Student: The target is an SH3 domain-containing protein from a Chloroflexota bacterium, possibly just one domain of it: MRHLVLTVSALALMLSACTTPMTGGTGSPTATATPSPSPTPTPIPAPTEVNGRIIVSNLDPDGAAVVAGILYPPSGRVCGANGTYDSCPVTDGLAQRLGANPLKPAEPLCRCQNTYQSRTITSTPLPEGNPGAIAHVVLDFGSGSTVRLDITVLQTSDGWYASDTSCTGQDPQATSIYATSPPPCG

The starting minibinder is: QSEMDDKIFMRTLQRFGARPPKDRPGLEEEFEAFVRELSEEFGMPEEEMRRLLEEQLREIEALREAA

Where do they meet?

Tutor: The binder's first and third helices, plus a loop, face a site that includes the target's Ile44 to Pro47, Asp60 to Arg77, and a strand carrying Arg119 to Ser123. All structures and binding changes here come from computation, not measurement.

Student: Does A67Y compromise recognition of the target?

Tutor: Yes, predicted recognition is compromised. The binder's last residue, Ala67, rests against the target's Asp62. With tyrosine, no reliable pose emerges, perhaps because the ring is too bulky there.

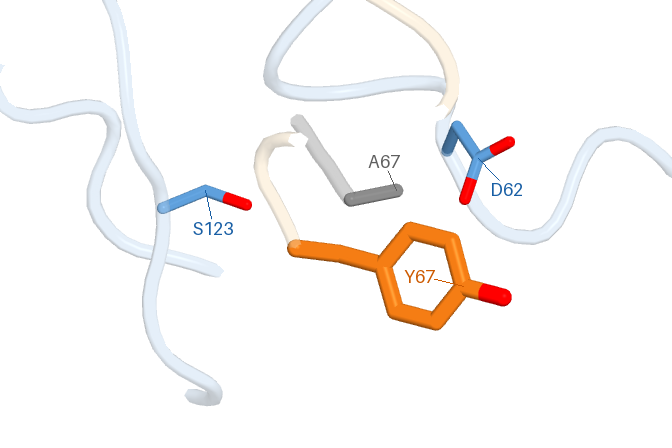
A67Y near the target's Asp62 and Ser123, with the old side chain gray, the new one orange and target residues blue. Each close-up shows one of several predicted models, with close polar atoms joined by dashes; the text goes by what most predictions agree on, which may be fewer bonds.

Student: Give me a call on R64E: keep, cut, or indifferent?

Tutor: Cut; predicted binding worsens sharply. Arg64, on the third helix, forms salt bridges with the target's Asp60 and Asp62. Glutamate probably turns that attraction into repulsion, and the binder's placement becomes uncertain.

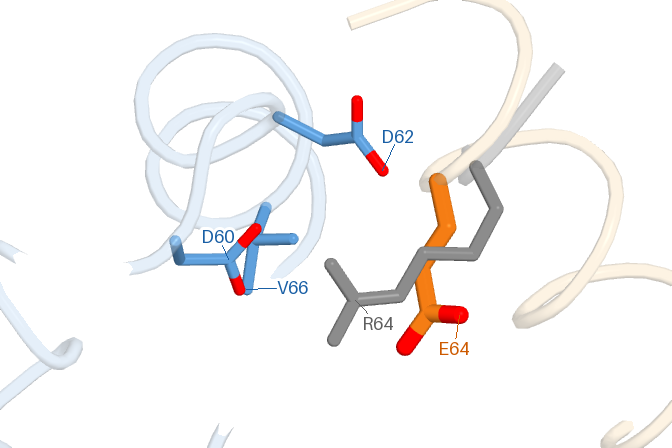
R64E laid onto the earlier pose, with the target's Asp60, Asp62 and Val66.

Student: Is F9L a gain-of-affinity substitution?

Tutor: No, it greatly reduces predicted affinity. Phe9, on the first helix, lies against the target's Pro73 and Pro74. Aromatic faces stack well on proline rings, which may be why leucine, though also hydrophobic, yields no dependable pose.

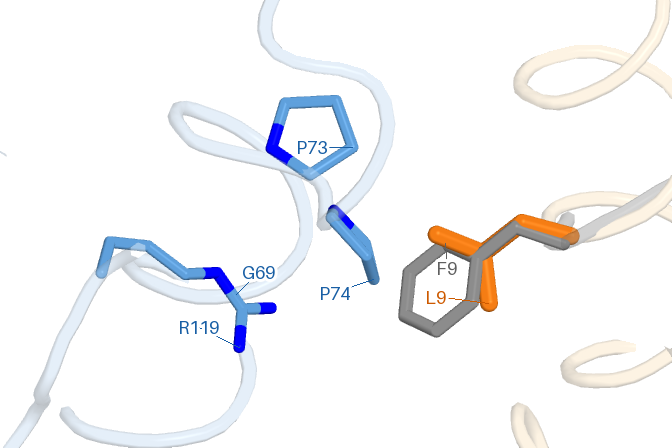
F9L laid onto the earlier pose, with the target's Gly69, Pro73, Pro74 and Arg119.

Student: Does binding survive D6P intact?

Tutor: No, it is predicted to weaken badly. Asp6 hydrogen-bonds to the target's Ser75, whereas the proline variant has no trustworthy pose. Proline lacks a backbone NH and may distort the first helix, so this needn't mean the hydrogen bond is essential.

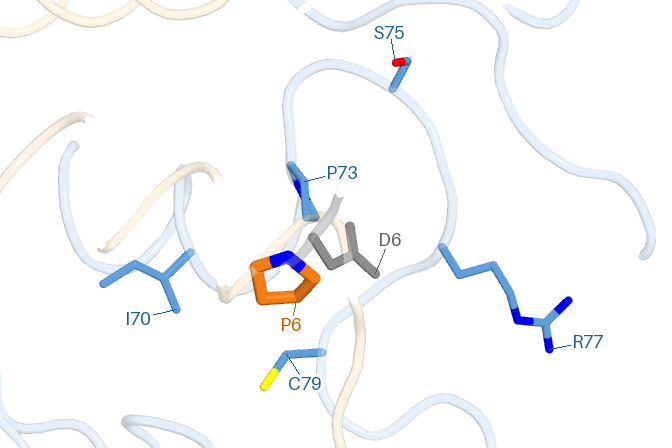
D6P with the target's Ile70, Pro73, Ser75, Arg77 and Cys79.

Student: Would you keep the F9W variant or drop it?

Tutor: Keep it; predicted binding improves greatly. Tryptophan retains phenylalanine's contact with the target's Pro73 and Pro74 and adds a hydrogen bond to the backbone of Gly69. A broader ring with an NH donor plausibly explains the gain, though the pose also shifts. This becomes the current lead.

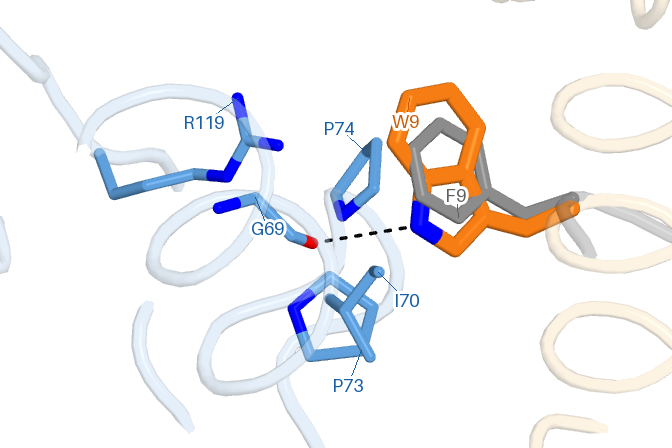
F9W with the target's Gly69, Ile70, Pro73, Pro74 and Arg119.

Student: Does L63M compromise recognition?

Tutor: Yes, modelled recognition falls below the current lead's. Leu63, on the third helix, nestles against the target's Gly69 and Ile121. Methionine keeps only Ile121, suggesting that leucine's branched shape fits better.

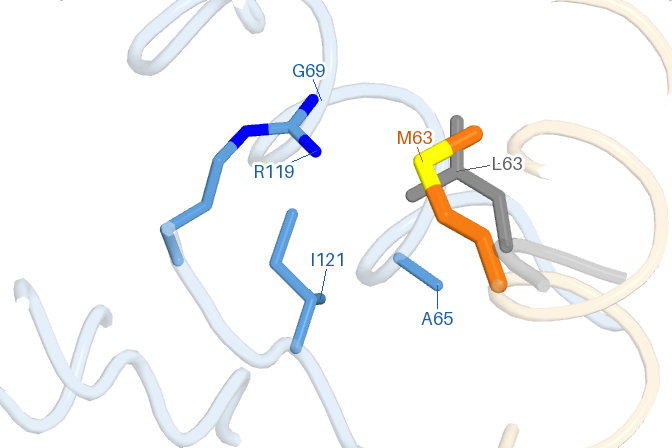
L63M with the target's Ala65, Gly69, Arg119 and Ile121.

Student: What's your call on A18G?

Tutor: Keep; predicted binding improves. In the binder's loop, Ala18 only grazes the target's Ile44, Pro45 and Ala46. Glycine does likewise and also brushes Pro47, while the binder's Arg19 loses its salt bridge to the target's Asp62. These contacts don't explain the gain, though glycine may let the loop settle more easily. The current lead now carries F9W/A18G.

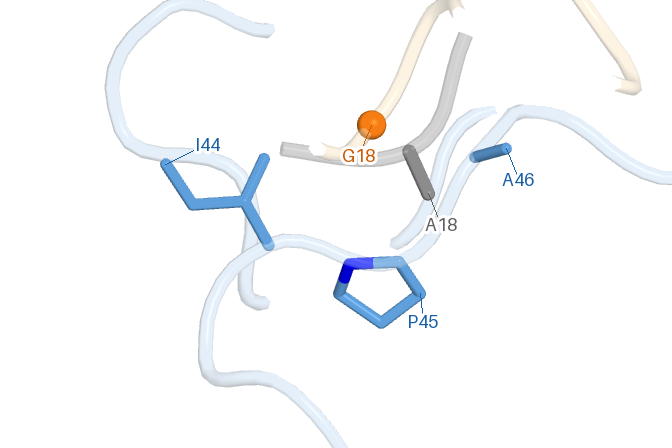
A18G with the target's Ile44, Pro45 and Ala46.

Student: Does L63E gain affinity?

Tutor: No, predicted affinity drops steeply, and no convincing pose remains. Leucine's nonpolar contact with the target's Gly69 and Ile121 would give way to a carboxylate, which is probably costly to shield from water.

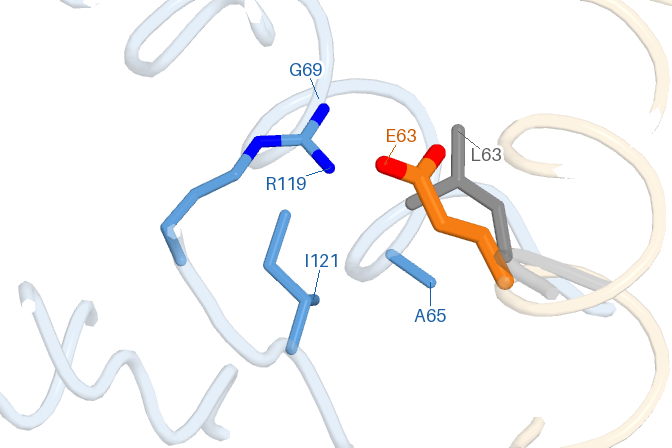
L63E laid onto the earlier pose, with the target's Ala65, Gly69, Arg119 and Ile121.

Student: Does binding come through E59I intact?

Tutor: No, it weakens greatly in the prediction. Glu59, on the third helix, touches the target's Pro74 and pairs with Arg119. Isoleucine keeps the proline contact but loses the salt bridge, so the charge seems to matter. The binder's Arg19 regains its bridge to the target's Asp62, without making up the loss.

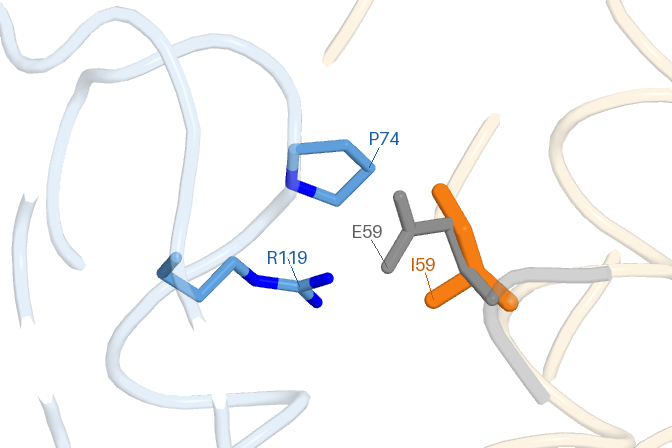
E59I with the target's Pro74 and Arg119.

Student: Keep or drop L13R?

Tutor: Drop it; predicted binding suffers heavily. In the current lead, Leu13 on the first helix only skims the target's Ala46, Pro47 and Ile70. Arginine leaves the pose unresolved, possibly because a long, charged side chain sits poorly among those nonpolar neighbors.

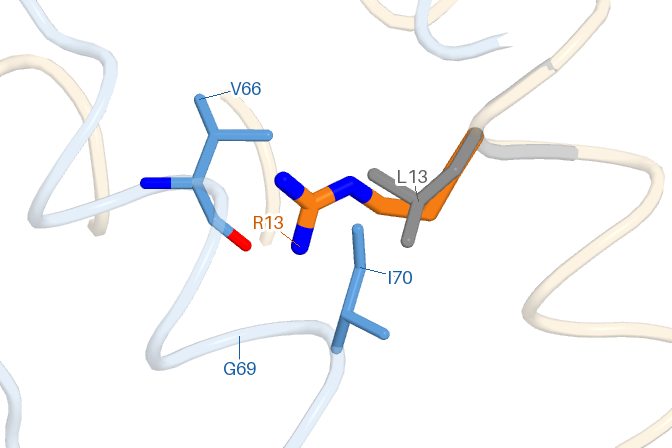
L13R laid onto the earlier pose, with the target's Val66, Gly69 and Ile70.

Student: Is recognition compromised by G18T?

Tutor: Yes, severely, according to the prediction. Threonine presses against the target's Ile44 and Ala46, which glycine only brushes, so closer contact isn't automatically better. With glycine ahead of both alanine and threonine, I infer that this loop position needs flexibility or minimal bulk.

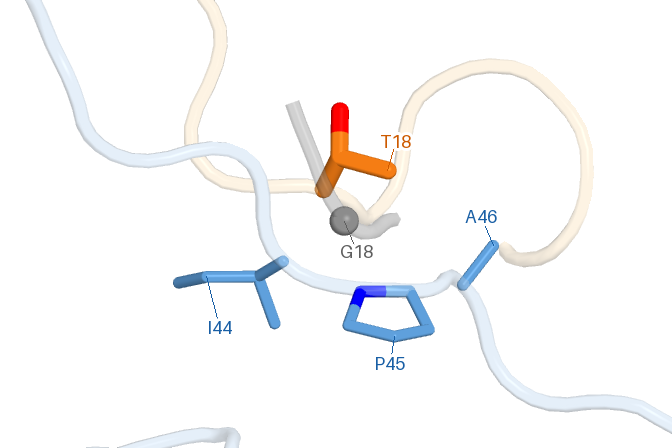
G18T with the target's Ile44, Pro45 and Ala46.

Student: Keep, cut, or indifferent on S2N?

Tutor: Indifferent; predicted binding is about flat. At the start of the first helix, Ser2 lightly touches the target's Ser75 and Arg77, and asparagine lightly touches Ser75 and Thr115. Neither seems to contribute much, and Ser2 stays.

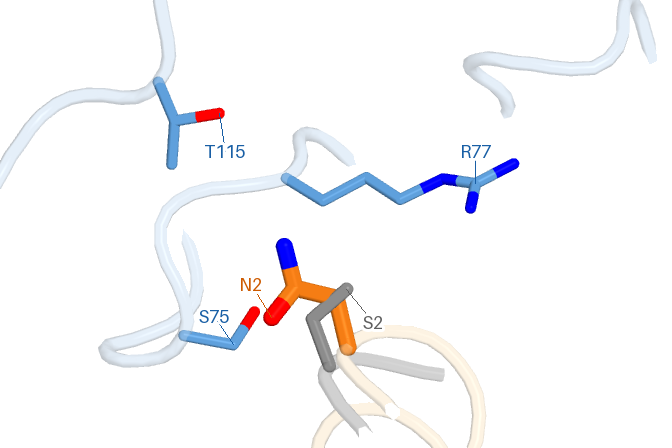
S2N with the target's Ser75, Arg77 and Thr115.

Student: Is D6V a gain-of-affinity swap?

Tutor: No, predicted affinity is essentially unchanged. In the current lead, Asp6 hydrogen-bonds to the target's Ser75 and forms a salt bridge with Arg77. Valine trades both for packing against Pro73 and Arg77, apparently an even exchange. That fits proline's trouble being the backbone. Asp6 stays.

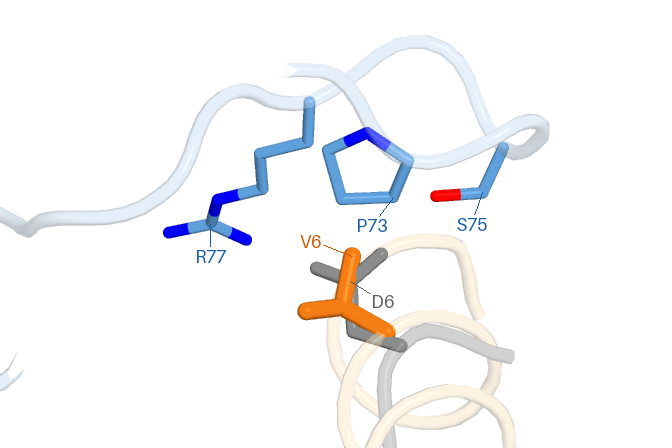
D6V with the target's Pro73, Ser75 and Arg77.

Student: Does binding survive G17D?

Tutor: No, it is expected to weaken sharply. The loop's Gly17 makes glancing contact with the target's Ala46 and Pro47. Aspartate puts a negative charge near the target's Asp60, so repulsion is likely, and losing glycine's flexibility may add to it.

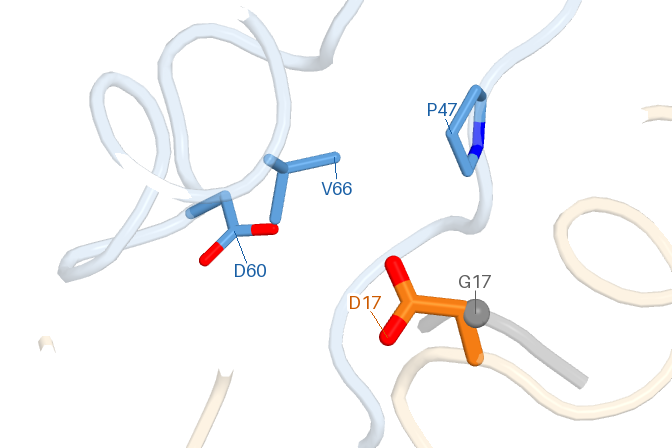
G17D with the target's Pro47, Asp60 and Val66.

Student: Would you keep R19V or drop it?

Tutor: Either way; predicted binding hardly shifts. By now the loop's Arg19 only grazes the target's Thr42 and Ile44. Valine lies against Ile44 and makes a backbone-to-backbone hydrogen bond with it, yet brings no net benefit. The current lead keeps arginine.

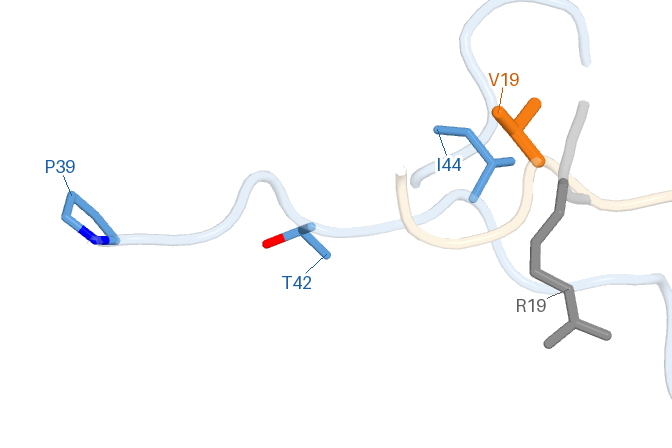
R19V with the target's Pro39, Thr42 and Ile44.

Student: Does Q14N compromise recognition?

Tutor: Yes, computed recognition declines. Gln14, on the first helix, brushes the target's Ala46, Pro47, Glu49 and Ile54. The shorter asparagine hydrogen-bonds to Pro47's backbone, the pose shifts, and the binder's Arg19 again pairs with the target's Asp62. Those added bonds don't explain a loss; the new placement may simply fit less well.

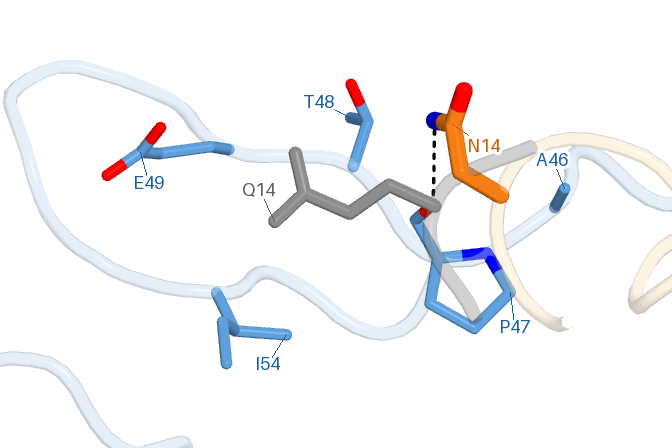
Q14N with the target's Ala46, Pro47, Thr48, Glu49 and Ile54.

Student: And your call on L63T?

Tutor: Cut; predicted binding worsens. Threonine contacts the target's Ala65 instead of Gly69 and Ile121. The binder's Ala66 also loses its contact with the target's Thr122 and its backbone hydrogen bond to Ser123, suggesting that leucine helps hold the helix end against that strand.

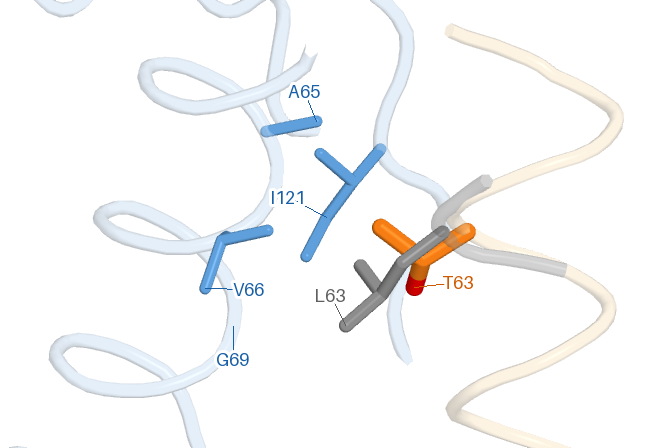
L63T with the target's Ala65, Val66, Gly69 and Ile121.

Student: Does L63S raise affinity?

Tutor: No, predicted affinity falls a long way, with no credible pose. Small, polar serine presumably cannot fill leucine's space between the target's Gly69 and Ile121.

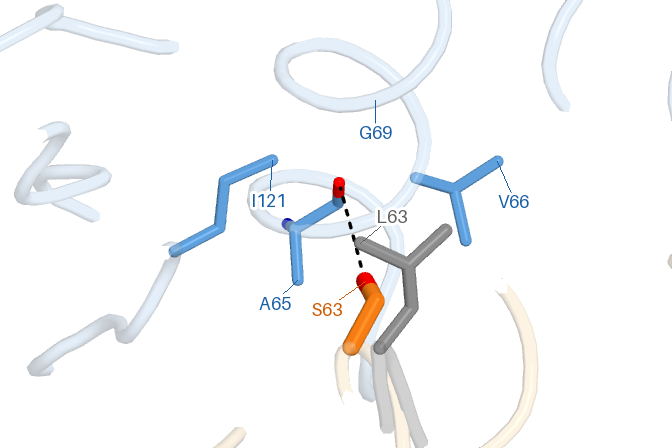
L63S with the target's Ala65, Val66, Gly69 and Ile121.

Student: Which design comes out best overall?

Tutor: The one carrying F9W/A18G, predicted to bind far better than the start, with a confidently modelled interface: QSEMDDKIWMRTLQRFGGRPPKDRPGLEEEFEAFVRELSEEFGMPEEEMRRLLEEQLREIEALREAA

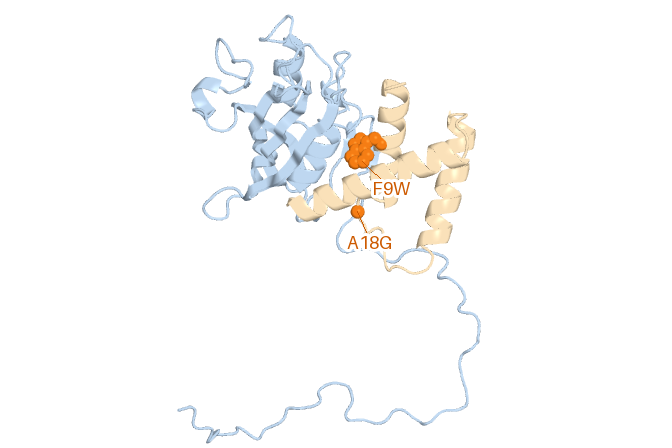
The whole final complex, with the target pale blue, the binder pale orange and side chains that differ from the start as orange spheres.

Student: So what does this target want from a binder?

Tutor: The predictions favor two hydrophobic anchors. One is tryptophan at binder position 9, covering the target's Pro73 and Pro74 and hydrogen-bonding to Gly69's backbone. The other is leucine at 63, against the target's Gly69 and Ile121, where methionine, threonine, serine and glutamate all fare worse.

They also favor complementary charges: the binder's Glu59 opposite the target's Arg119, and its Arg64 opposite Asp60 and Asp62. In support, the binder's Met10 rests on the target's Ile70, and its Ala66 makes a backbone hydrogen bond with Ser123. Glycine is preferred at binder positions 17 and 18, while 2, 6 and 19 tolerate some change.

They disfavor negative charge near the target's Asp60 and Asp62, and, in the binder, proline at 6, arginine at 13, asparagine at 14, and bulk at 18 or 67.